Client: The target is the antitermination protein NusB from the Bacteroidota/Chlorobiota group, possibly just one domain of it: MKKEKPLVNFEYILQKFPGKGGWTYVEIPEVFQNKNNPFGWVKVKGSIDDFELNQYKLMPMGNGKLFLPVKAEIRKKIKKEKGDYVKVILYTDDSSLKIPQEIIECFKNEPKITYTTFLSFTEGQKKSYLDWIYQAKSDETKANRILTMMDRLQKGLRLHDKNATD

The starting minibinder is: MKEKKIFREKRYLRRKLVVLLRILARNDPRESYKDIVNRNYNIFKIFTPEELLEILKKAFKNKPEKFEKLVKAIEEVIKKQ

Consultant: Every structure and binding change here is a computational prediction rather than a measurement.

Client: Is the R39M mutant predicted to improve on the starting design, our baseline?

Consultant: No, a large step backward. Arg39, on the binder's second helix, forms a salt bridge with the target's Asp139. With methionine, no reliable binding arrangement emerges, which suggests this acidic patch needs a positive partner.

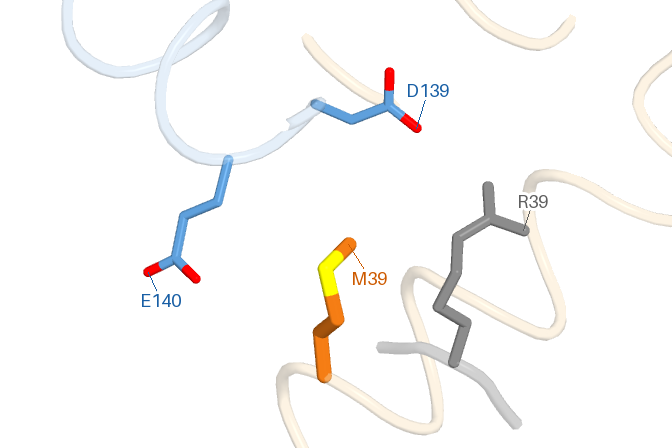
R39M overlaid on the baseline pose near Asp139 and Glu140, with the old side chain gray, the new one orange and target residues blue. Dashes in these pictures mark polar contacts in a single prediction; the description keeps to bonds found in a majority of the models.

Client: Is complex formation favoured or disfavoured by L20A/I23L/L24K?

Consultant: Strongly disfavoured, with no dependable complex predicted. On the binder's first helix, Leu20 touches the target's Asp139 and Ala143, Ile23 meets Lys142, Ala143 and Ile146, and Leu24 rests against Asp139. The changes probably spoil this nonpolar face, though their effects can't be separated.

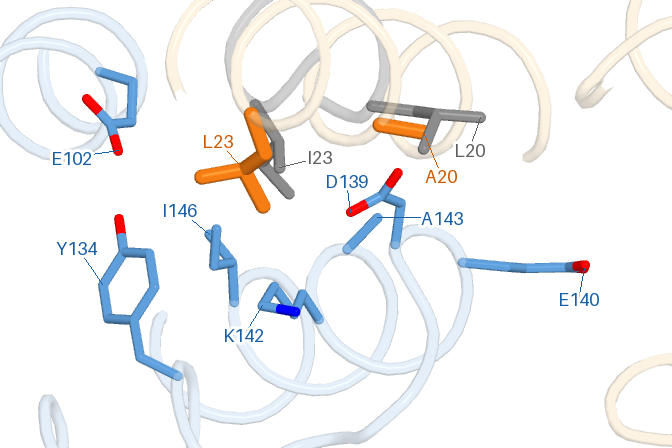
I23L and L20A overlaid on the baseline pose near the target's Asp139, Lys142, Ala143 and Ile146.

Client: Does the binder bind better with R15A/L20F/R26N?

Consultant: No, it is predicted to be far worse, without a credible pose. In the baseline, first-helix Arg15 forms salt bridges with the target's Glu110 and Asp151, and Arg26 lies against Glu102. Both positive charges go while position 20 grows bulkier, so several causes are plausible.

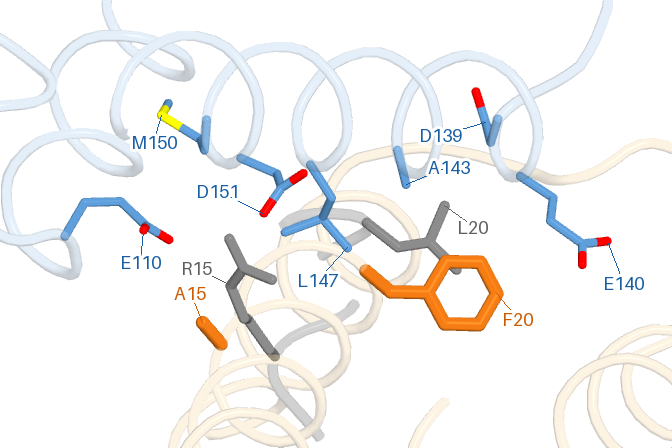
L20F and R15A with the target's Glu110, Asp139, Ala143 and Asp151.

Client: Claim: R22T makes a better binder than the baseline. Agree or disagree?

Consultant: Agree, it is predicted to bind better and becomes the baseline. Arg22, on the first helix, hydrogen-bonds to the target's Asn109 and Glu105 backbone. Threonine loses those bonds but still touches Glu105 and Cys106. The binder's Val18 now reaches Asn109, and Ile23 trades Ala143 and Ile146 for Glu102. The shorter side chain may let the helix settle differently.

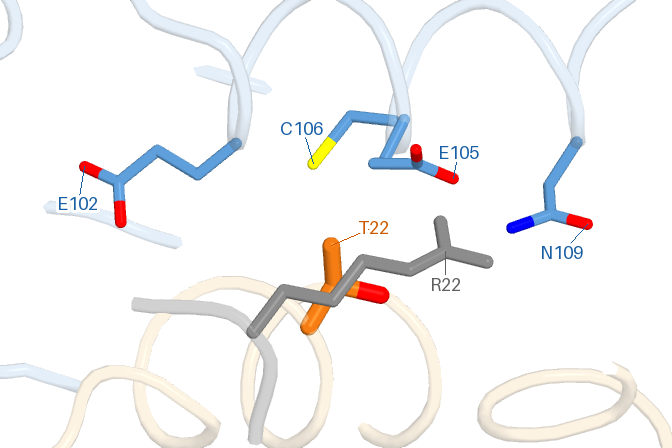
R22T with the target's Glu105, Cys106 and Asn109.

Client: Is Y12I/R15K/L20M expected to be an improvement?

Consultant: No, a big setback, with no trustworthy pose. The binder's Tyr12, on the first helix, hydrogen-bonds to the target's Asn144 and touches Leu147; isoleucine has no hydroxyl to offer. Lysine preserves the charge at 15, but that isn't enough alongside the changes at 12 and 20.

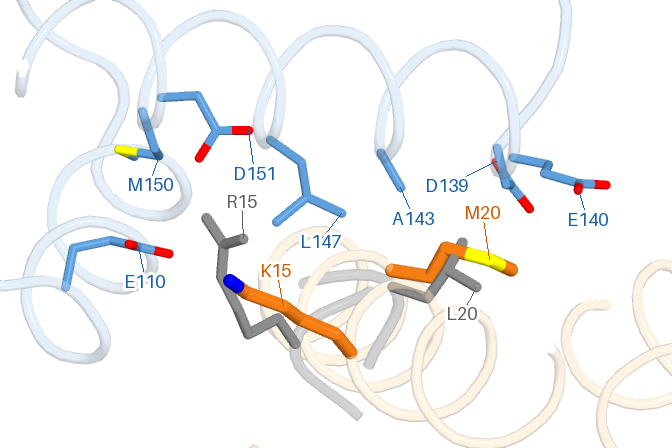
R15K and L20M with the target's Glu110, Asp139, Ala143 and Asp151.

Client: Does R15T favour or disfavour the complex?

Consultant: It heavily disfavours it, leaving no convincing predicted arrangement. This isolates the binder's Arg15, which pairs with the target's Glu110 and Asp151 while lying against Leu147. Threonine presumably lacks both the reach and the charge for that job.

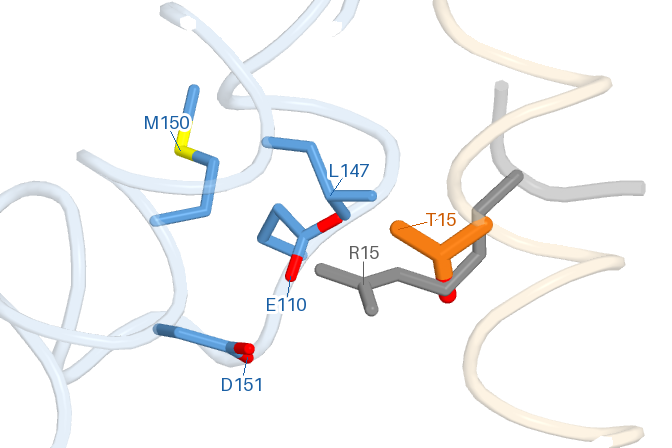
R15T with the target's Glu110, Leu147 and Asp151.

Client: Is binding better with K16Y?

Consultant: Yes, far better in the prediction, so it carries forward. Lys16, on the first helix, has a salt bridge to the target's Glu140, a hydrogen bond to Asn144 and contact with Leu147. Tyrosine instead lies against Ala143 and Asn144, where its broad ring may fit more snugly. The binder's Ile23 regains Ala143 and Ile146 and Arg26 reaches Gln101, although Tyr12 loses its bond to Asn144.

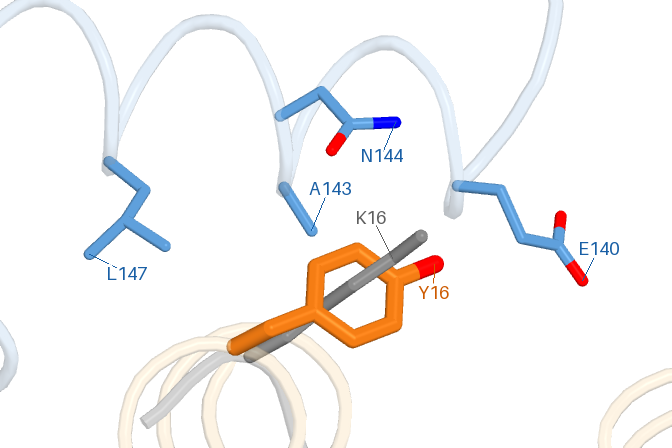
K16Y with the target's Glu140, Ala143, Asn144 and Leu147.

Client: Claim: V19L/R30G/N40S beats the baseline. Agree?

Consultant: Disagree; predicted binding is worse. On the binder's first helix, Val19 touches the target's Cys106, Ala143 and Ile146; leucine swaps Ala143 for Leu147. Glycine removes loop residue Arg30's salt bridge to Asp139 and hydrogen bond to the Lys137 backbone. Second-helix Asn40 hydrogen-bonds to Glu140, which serine only grazes. These polar losses may outweigh contacts gained elsewhere, but no single change can be blamed.

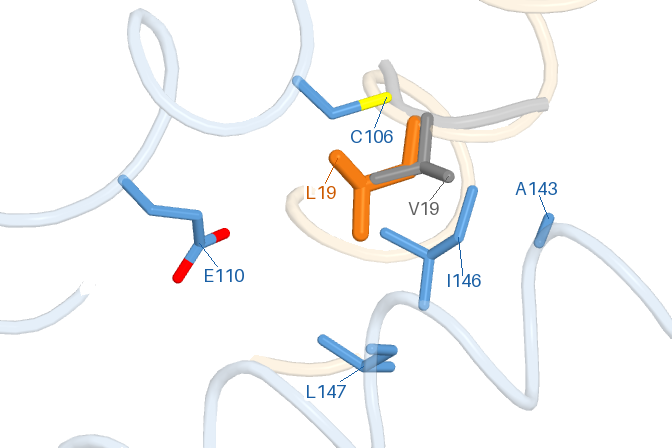
V19L with the target's Cys106, Ala143, Ile146 and Leu147.

Client: Is Y16T predicted to improve on the baseline?

Consultant: No, a large step backward. Threonine hydrogen-bonds to the target's Asn144 but loses the ring's contact with Ala143. Among other shifts, the binder's Val19 leaves Cys106 and Leu20 leaves Ala143. Covering this surface seems to matter more than adding a hydrogen bond.

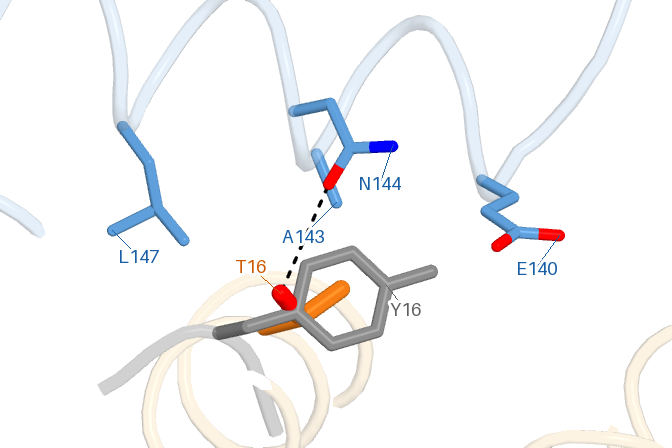
Y16T with the target's Ala143 and Asn144.

Client: Is complex formation favoured by L20W?

Consultant: It is predicted to be strongly disfavoured. Tryptophan keeps leucine's contacts with the target's Asp139 and Ala143 and adds Glu140. The contacts alone don't explain the drop, though such a large ring may sit awkwardly between the helices.

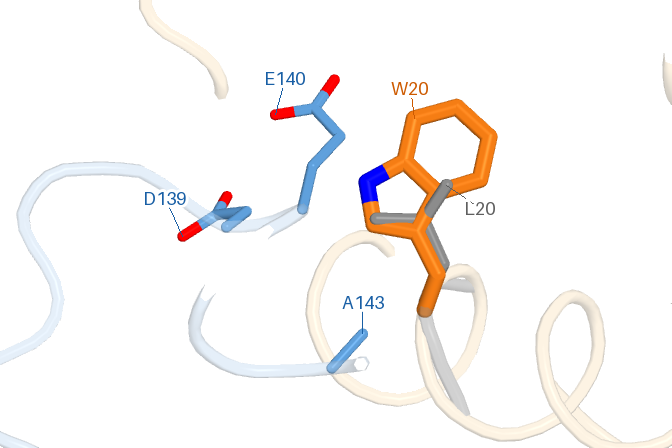
L20W with the target's Asp139, Glu140 and Ala143.

Client: Does the binder do better with R15I/I23T/N27F?

Consultant: No, far worse in the prediction, and it docks differently. Ile15 meets the target's Cys106, Ala143, Ile146 and Leu147, with no salt bridges. Thr23 only brushes Asp139, giving up isoleucine's hold on Lys142, Ala143 and Ile146. In the binder's loop, Asn27's hydrogen bond to Glu102 goes, and phenylalanine finds no lasting partner. The new nonpolar contacts apparently can't compensate.

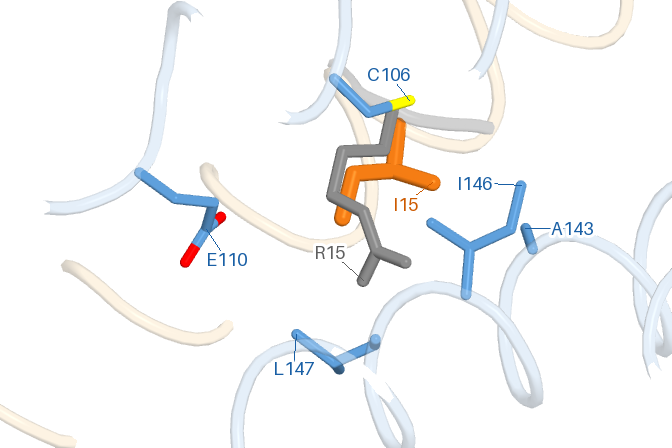
R15I, with the old binder overlaid on the new pose, near the target's Cys106, Glu110, Ile146 and Leu147.

Client: Claim: Y16D gives a better binder. Agree or disagree?

Consultant: Disagree; it is predicted to be far worse, with no reliable pose. Aspartate removes the ring covering the target's Ala143 and Asn144 and would put a negative charge near Glu140. Both probably hurt.

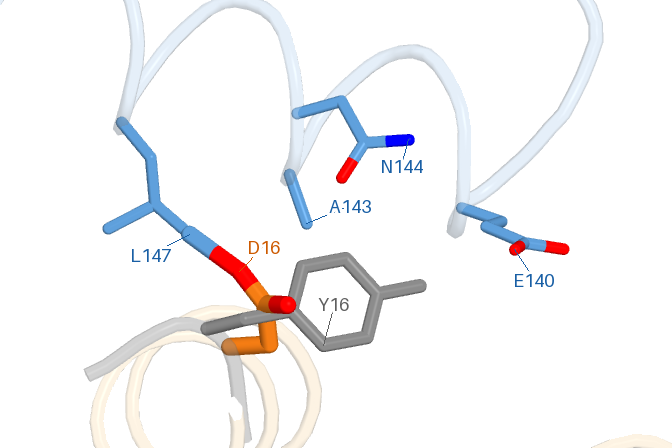
Y16D with the target's Glu140, Ala143 and Asn144.

Client: Is Y12W/R15Y/N27G expected to be an improvement?

Consultant: No, a major step backward, without a dependable complex. The binder's Tyr12, which touches the target's Leu147, grows bulkier, while Arg15's salt bridges and Asn27's bond to Glu102 cannot be kept. Given R15T, losing the arginine could be enough, but this mutant doesn't isolate it.

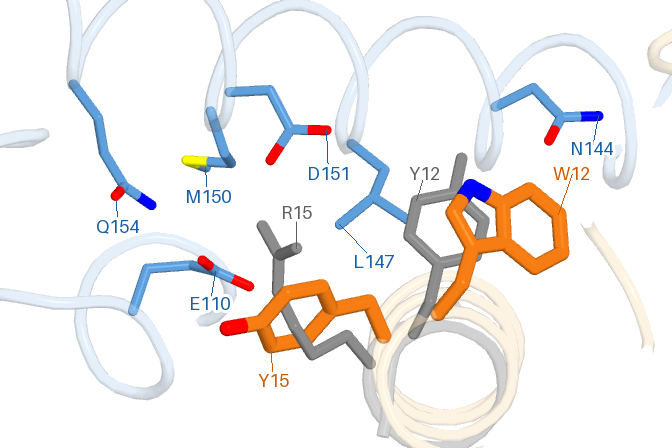
R15Y and Y12W overlaid on the baseline pose near the target's Glu110, Leu147 and Asp151.

Client: Is the complex favoured or disfavoured by R15M/L20F/N40H?

Consultant: Strongly disfavoured, with no credible pose predicted. Methionine offers much of Arg15's length but no charge for the target's Glu110 and Asp151. The binder also gains a ring where Leu20 meets Ala143 and loses the Asn40 amide that bonds to Glu140. Any of these could contribute.

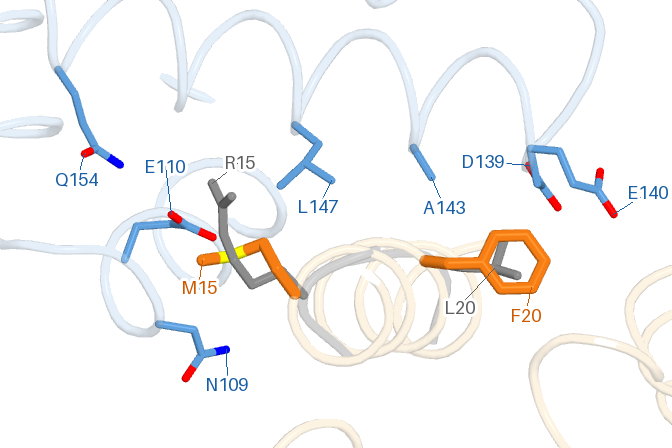
R15M and L20F overlaid on the baseline pose near the target's Glu110, Asp139, Ala143 and Leu147.

Client: Does it bind better with R26Y/L56A/I74V?

Consultant: Yes, better by prediction, and all three changes join the baseline. Tyr26 keeps arginine's contacts with the target's Gln101 and Glu102 and adds Glu105, while the binder's Asn40 gains packing against Glu140. Positions 56 and 74, on the third and fourth helices, have no steady target contact before or after. The ring is a plausible contributor, but the other changes could act through the fold.

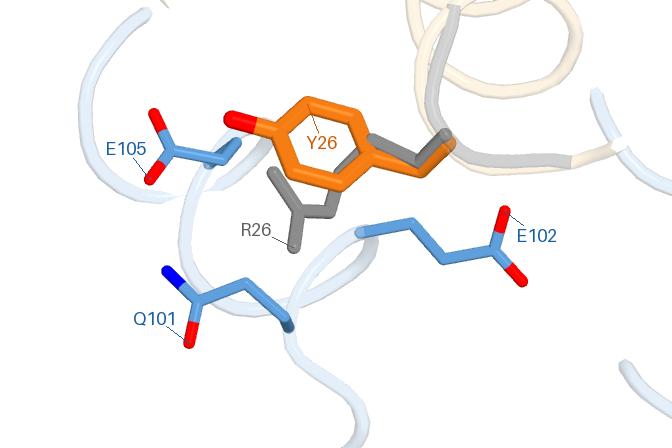
R26Y with the target's Gln101, Glu102 and Glu105.

Client: Claim: Y26E binds better than the baseline. Agree?

Consultant: Disagree; it is predicted to be about equal, so Tyr26 stays. Glutamate touches the target's Glu102 and Glu105 but loses Gln101 and sits near Glu105's like charge. The binder's Thr22 regains Glu105 and Lys61 hydrogen-bonds to Asn109, perhaps compensating. A ring at 26 therefore seems optional.

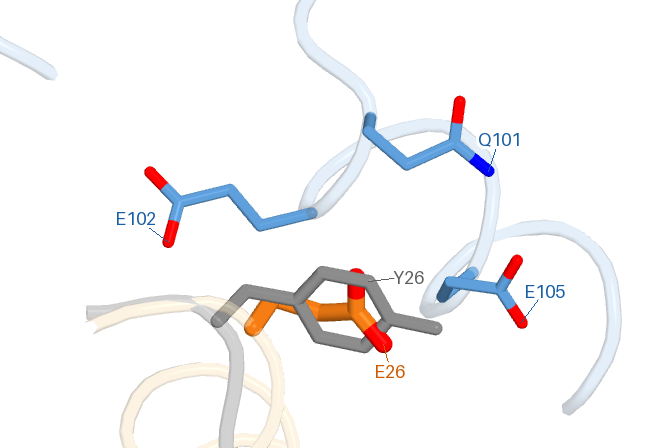
Y26E with the target's Gln101, Glu102 and Glu105.

Client: Which design is best overall?

Consultant: The one carrying K16Y/R22T/R26Y/L56A/I74V, predicted to bind far better than the start, with a confidently modelled interface: MKEKKIFREKRYLRRYLVVLLTILAYNDPRESYKDIVNRNYNIFKIFTPEELLEIAKKAFKNKPEKFEKLVKAVEEVIKKQ

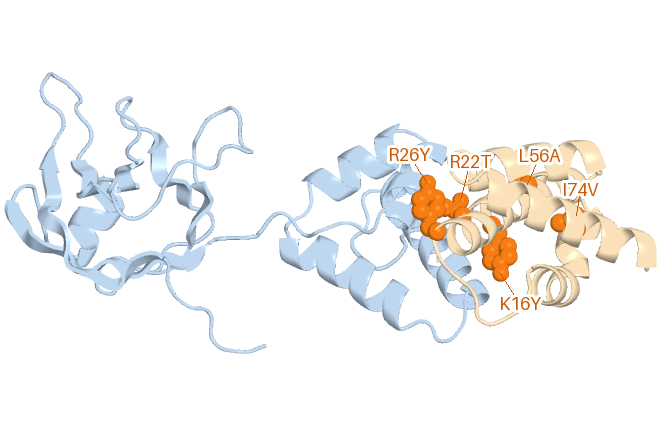
The whole final complex, with the target pale blue, the binder pale orange and side chains differing from the start as orange spheres.

Client: What does this target want from a binder?

Consultant: The predictions favour a helix laying nonpolar side chains across the target's Cys106, Ala143, Ile146 and Leu147, with charged and polar partners around the edges. The binder's Tyr12, Val19, Leu20 and Ile23 supply that face, with an aromatic ring at 16 covering Ala143 and Asn144. Small threonine is preferred to arginine at 22, while 26 accepts tyrosine or glutamate.

At the edges, they favour Arg15 for the target's Glu110 and Asp151, and Arg39 for its acidic Asp139 and Glu140, pairing with the latter in the final design. The binder's Asn27 and Asn40 hydrogen-bond to Glu102 and Glu140, though neither is tested alone. The predictions argue against removing the charge at 15 or 39, placing a short or acidic side chain at 16, or putting tryptophan at 20.